User: The target is bacterial ribosomal RNA large subunit methyltransferase H.

Target sequence: MFRIKLLWVGKTKETFLQEGILHYQKKLRSYLRLNCEEVHSSPHKKGGRNDSLREETQKILQRVDSAEQTIFLDEQGKGLSSKEFAAFLEQQMNSGISSMTFVIGGAYGFQQDLIPDSAKKIRLSEMTMNHQMIRIMFLEQLYRAFTIIRGESYHH

Starting minibinder: MNDEELKKLKEEIKEVLEELVELIRKKDDLDKIFQKFSEVMELLYKYVYEKYGGDKEKLSEFADKAEDLLISAYKNGMSPEEAIEELDKILKS

Predicted starting complex, target first:
């Protein structure tokens, strides 16, 4: 079964948001094996926000397997519609890839100079800030993409 | 976007927010609730972006307030009138 690892920064504290994550994890179980992992957010240091963002991005990169395709959800990434995202995922699965990693940064995104130039960046929403709701919005888009791939109706 | 278009967008946001509040009050399907939540967030983001010209600190501030509003509406059972009142406060700040 196709595998996706989804990394995000910090805890999901609100019960409503935790329920949303669990809800989409259950719905996705018939399509793929999903693993959601959190990366600890870096506390502010005397060096300020930029040093915290660099440490945070470095922690993310330590959790990424270099043998797997990694997609950064980033405001500078290529904008994809739901149909385009579905086509992208289907192409990856048909190419023989068995797993992918998606990364959602913290509130201020990523330290961009640490991201390899070869890394793929996409954008599924015009929102440029990484709030905890983005985690649910991504999972919803992932679910929608798989309903498109399977030729199922997505209920609005 | 001109003032007329911004006014229409603001009215659309109110309409979608009322729909979200009704879905929450009915304890409707979580799919519908989260889809509507996402729709409200995207429309609000678009409105604030057009009004404030992509100022990232303003967008962050409004995104935080919007997320807090929608979480509160879910947890506390906010009426459509209360939701619109809170939205108006967010958009004035």
């Amino acid at each position: 079964m196709f595998r996706i690892k989804l990394l995000w920064v910090g805890k999901t504290k609100e019960t409503f948001l935790q329920e949303g994550i669990l809800h989409y994890q259950k719905k996705l179980r018939s399509y793929l094996r999903l693993n959601c992992e959190e990366v600890h957010s870096s506390p502010h240091k005397k060096g300020g926000r930029n040093d915290s963002l660099r440490e945070e991005t470095q922690k993310i990169l330590q959790r990424v397997d270099s043998a797997e395709q990694t997609i950064f959800l980033d405001e500078q990434g290529k904008g994809l519609s739901s149909k385009e995202f579905a086509a992208f995922l289907e192409q990856q699965m048909n190419s023989g890839i068995s797993s992918m990693t998606f990364v959602i940064g913290g509130a201020y995104g990523f330290q961009q100079d640490l991201i390899p130039d070869s890394a793929k960046k996409i954008r599924l929403s015009e929102m440029t800030m990484n709030h905890q709701m983005i985690r649910i919005m991504f999972l919803e888009q992932l679910y929608r993409a798989f309903t498109i791939i399977r030729g199922e109706s997505y209920h609005h | 976007m001109n003032d007329e278009e911004l006014k229409k967008l603001k009215e659309e946001i109110k309409e979608v927010l009322e729909e979200l509040v009704e879905l929450i009050r009915k304890k409707d399907d979580l799919d519908k609730i989260f889809q509507k939540f996402s729709e409200v967030m995207e429309l609000l983001y678009k409105y604030v972006y057009e009004k404030y010209g992509g100022d990232k600190e303003k967008l962050s501030e409004f995104a935080d307030k919007a997320e807090d509003l929608l979480i509160s509406a879910y947890k506390n059972g906010m009426s459509p009138e209360e939701a619109i009142e809170e939205l108006d406060k967010i958009l004035k700040s």

Reply: Every structure and outcome here is computed, and none has been confirmed by experiment.

User: What do F34D and K75Y do to the binder?

Reply: Predicted affinity falls sharply, so the starting design remains the baseline. Binder F34 rests against target F16, G20, Y24 and I136, while binder K75 forms a salt bridge with target E14. The variant cannot be placed reliably. A charge in that hydrophobic patch is a likely cause, though the two mutations are not separated.

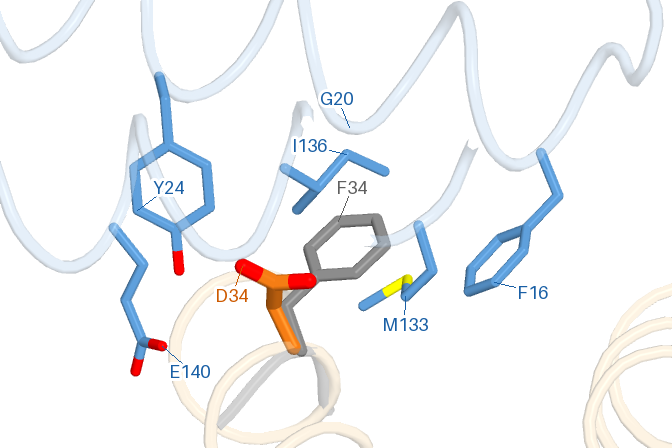
F34D overlaid on the earlier pose, with the old side chain gray, the new one orange, and target residues including F16, Y24 and I136 blue. The close-ups each come from a single predicted structure, whose polar contacts are dashed; the text goes by what most predictions agree on, which may be fewer bonds.

User: What about S38W?

Reply: S38W is a predicted gain and becomes the baseline. In the binder's second helix, serine touches only target M137, whereas tryptophan reaches target M127, M129, M133, I136, M137 and E140. Some contacts change elsewhere, but the probable benefit is a large ring covering a methionine-rich surface.

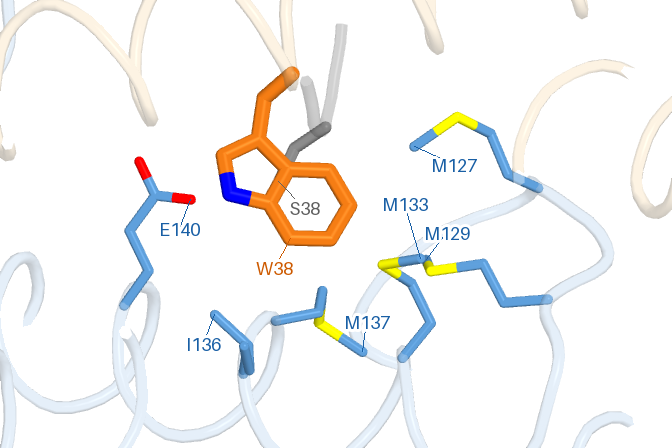
S38W among target M127, M129, M133, I136, M137 and E140.

User: And D31H, L59K and I71L together?

Reply: Predicted affinity is about the same, so they are not kept. Binder H31 retains the hydrogen bond to target H23 but loses the salt bridge to target K27. In the third helix, binder L71 adds target F16 and L17 to its E14 contact, possibly compensating. Neither residue at binder position 59 makes lasting contact.

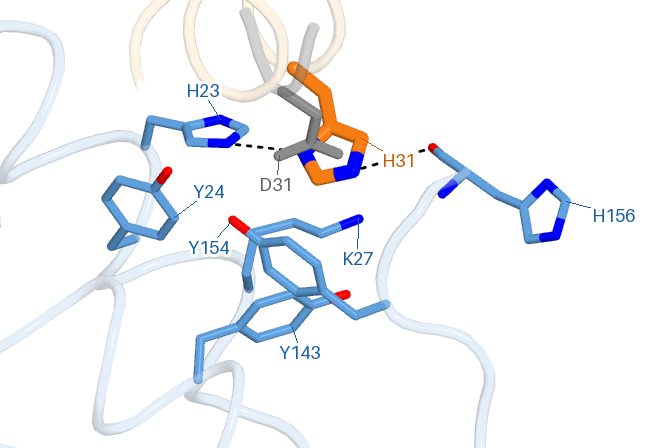
D31H beside target H23, Y24 and K27.

User: How does Q35S fare?

Reply: It is computed to be neutral, and the baseline stands. Binder Q35 only grazes target H156, and serine finds no stable partner, so there seems little to lose or gain here.

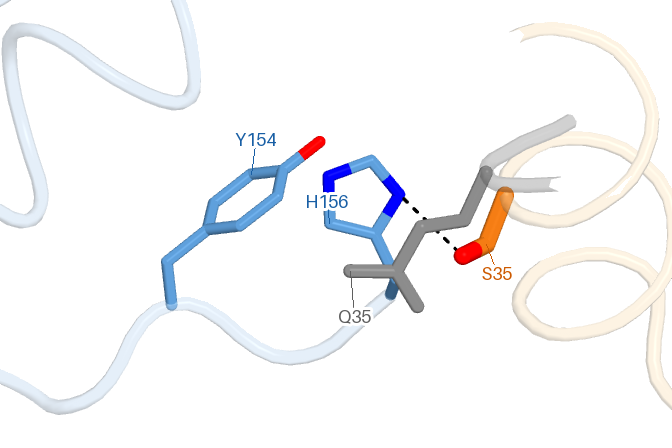
Q35S near target Y154 and H156.

User: What happens with E42R, Y45W and Y74N?

Reply: The variant is about as likely to bind, by the model, and is set aside. Binder position 42 touches target M127 either way. Binder W45 gives up a hydrogen bond to the target's E126 backbone but lies against E126, M127 and T128. Binder N74 keeps target F16 and loses E19, hydrogen bond included. Those bonds appear dispensable.

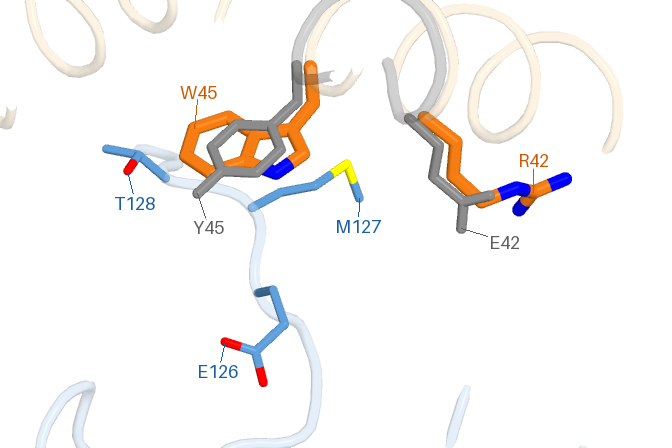
Y45W and E42R beside target E126, M127 and T128.

User: What about D31E, F37I and E42P?

Reply: They bring a large predicted loss and are dropped. Binder E31 keeps the salt bridge to target K27 but loses the hydrogen bond to H23. Binder I37 holds target F16 but loses M133. Binder P42 still touches target M127, yet proline lacks a backbone amide hydrogen and may disrupt the second helix. Any of these could contribute.

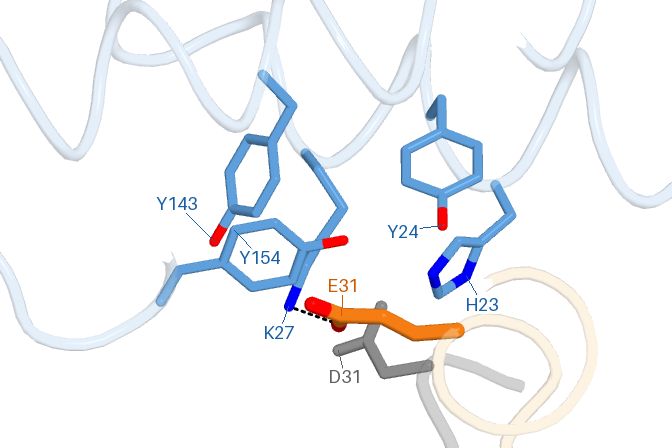
D31E beside target H23, Y24 and K27.

User: And Y45S with Y74W?

Reply: Predicted affinity holds level, leaving the baseline in place. Binder S45 still meets target M127, and binder W74 covers target F16 and E19. Both tyrosines' hydrogen bonds disappear, again suggesting that they matter little.

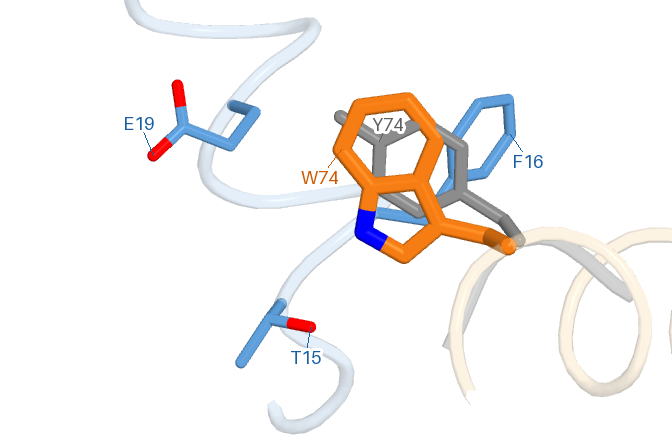
Y74W near target T15, F16 and E19.

User: What does F34K do?

Reply: F34K makes a far poorer predicted binder and is discarded. Phenylalanine's fit against target F16, G20, Y24 and I136 gives way to an uncertain placement. This mutation isolates binder position 34, where a flexible, charged chain apparently cannot replace the hydrophobic ring.

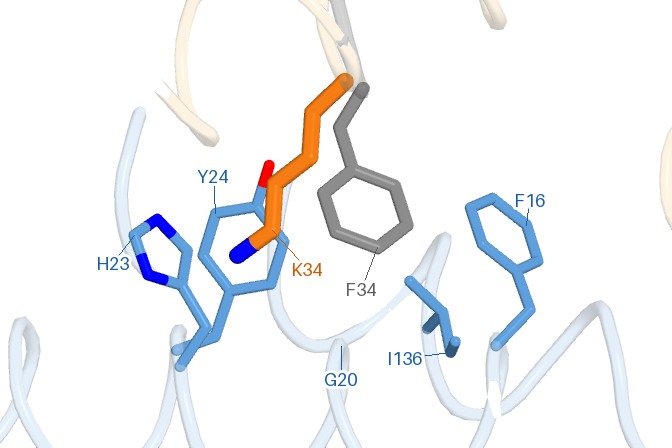
F34K overlaid on the earlier pose, with target F16, G20, H23, Y24 and I136.

User: How about D29E, Y45A and Y74H?

Reply: Predicted affinity rises, and all three join S38W in the baseline. Binder loop residue 29, previously without a steady partner, now brushes target H23. Binder A45 keeps target M127 without the bond to E126, and binder H74 keeps target F16 without E19.

The binder also shifts: its L30 gains target F16 and E19, and its D31 gains target Y24, while its F37 leaves target F16. The new seating may explain the gain, but no single mutation can be credited.

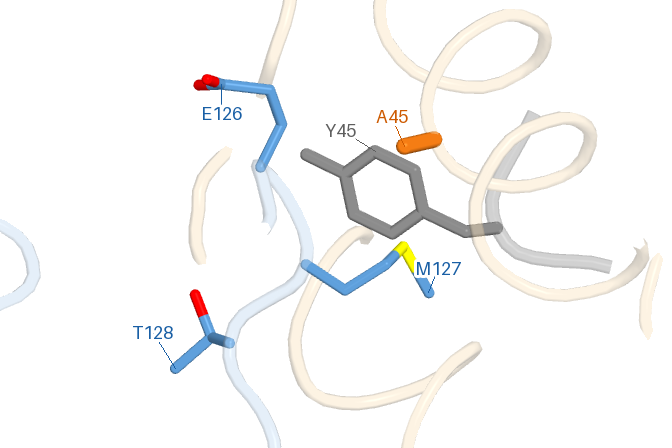
Y45A beside target E126, M127 and T128.

User: What follows from L30M, D31Y and F37Y?

Reply: The combination is computed to be strongly unfavorable and is not adopted. Binder M30 keeps target F16 and H23 but loses E19, and binder Y37 still meets target M133. Binder Y31 lies against target H23, Y24 and K27 without aspartate's hydrogen bonds or salt bridge. Losing that polar network is a plausible cause.

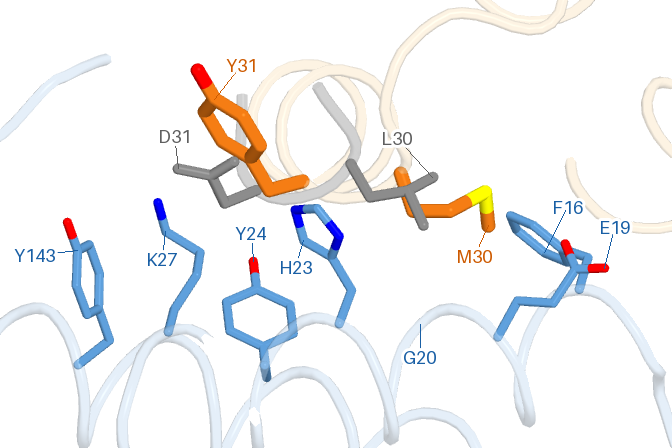
D31Y and L30M with target F16, E19, H23, Y24 and K27.

User: And F34S?

Reply: Predicted affinity falls steeply, so F34 stays. In the baseline, this binder ring contacts target F16, L17, G20, Y24 and I136, and with serine no dependable arrangement emerges. Since serine is uncharged, lost hydrophobic bulk is the likeliest explanation shared with aspartate and lysine.

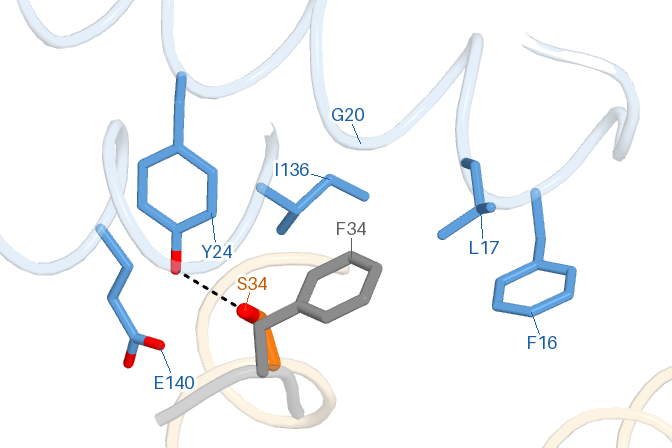
F34S among target F16, L17, G20, Y24 and I136.

User: What about D31E with E67D?

Reply: This variant is much less likely to bind, by the model, and the baseline is unchanged. Binder E31 keeps the salt bridge to target K27 but loses hydrogen bonds to H23 and Y24. Binder D67 retains target M133 and the bond to the N130 backbone, but no longer packs against N130. Both charges are preserved, so side-chain length seems to matter at one or both sites.

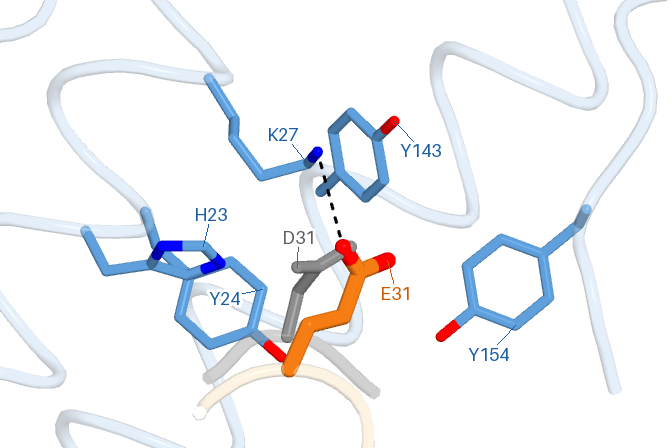
D31E near target H23, Y24 and K27.

User: How do E29D, L44P and E67D fare?

Reply: The predicted loss is large, and none is kept. Binder positions 29 and 44 lose faint contacts with target H23 and M127, respectively, while binder D67 keeps target N130 and M133. These small changes hardly explain the result. Proline may distort the second helix, which would fit the packing lost elsewhere along target M127, T128 and M129.

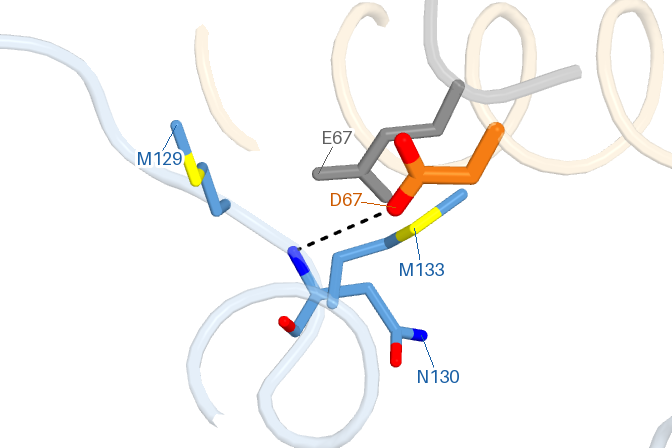
E67D beside target M129, N130 and M133.

User: What about Q35S with A63G?

Reply: The pair is computed to be favorable and enters the baseline. Binder Q35 touches target Y154 and bonds to H156, whereas S35 hydrogen-bonds to target E140 and Y154. Binder G63 gives up most of alanine's packing on target M127 and M129, while binder L59 gains M127. Smaller residues may allow a closer fit. Q35S alone is neutral on an earlier baseline, so the gain may depend on G63 or the shifted pose.

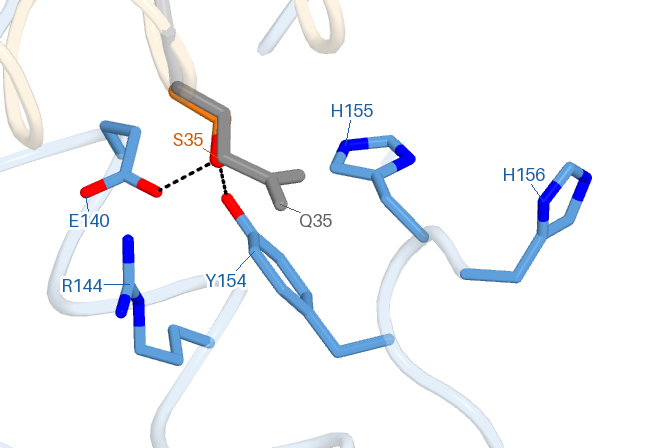
Q35S near target E140, R144, Y154 and H156.

User: And D31H with I71L?

Reply: Predicted affinity falls, so neither is retained. Binder H31 still bonds to target H23 but loses the K27 salt bridge and the hydrogen bond to Y24. Binder L71 keeps target E14 but loses F16. In the earlier neutral variant that includes L59K, leucine gains contacts instead, so the effect seems to depend on context.

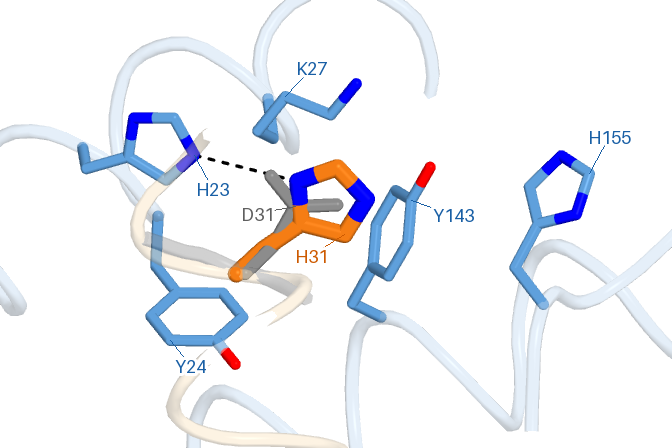
D31H with target H23, Y24 and K27.

User: Which design is best overall?

Reply: The design with D29E, Q35S, S38W, Y45A, A63G and Y74H is a far better predicted binder than the start, with a confidently modelled interface.

Its sequence: MNDEELKKLKEEIKEVLEELVELIRKKDELDKIFSKFWEVMELLAKYVYEKYGGDKEKLSEFGDKAEDLLISAHKNGMSPEEAIEELDKILKS

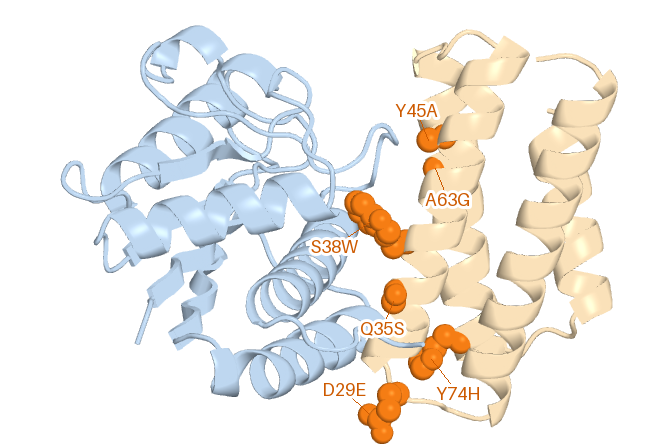
The final complex, with the target pale blue, the binder pale orange and mutated side chains as orange spheres.

User: What does this target want from a binder?

Reply: The predictions favor two aromatic anchors, each supported by single mutations: binder F34 against target F16, Y24 and I136, and binder W38 against the surface around target M129 and M137. Binder L30, F37, M41 and I71 extend the packing.

Around them, evidence from combined mutations favors binder D31 for target H23, Y24 and K27, a small hydroxyl at binder position 35 for target E140 and Y154, and possibly glutamate at binder position 67 beside target N130. Binder positions 45 and 74 tolerate varied side chains, and the best design has small residues at 45 and 63.

The predictions argue against polar or charged replacements for binder F34 and, less directly, against replacing D31 in the final pose or putting proline in the second helix.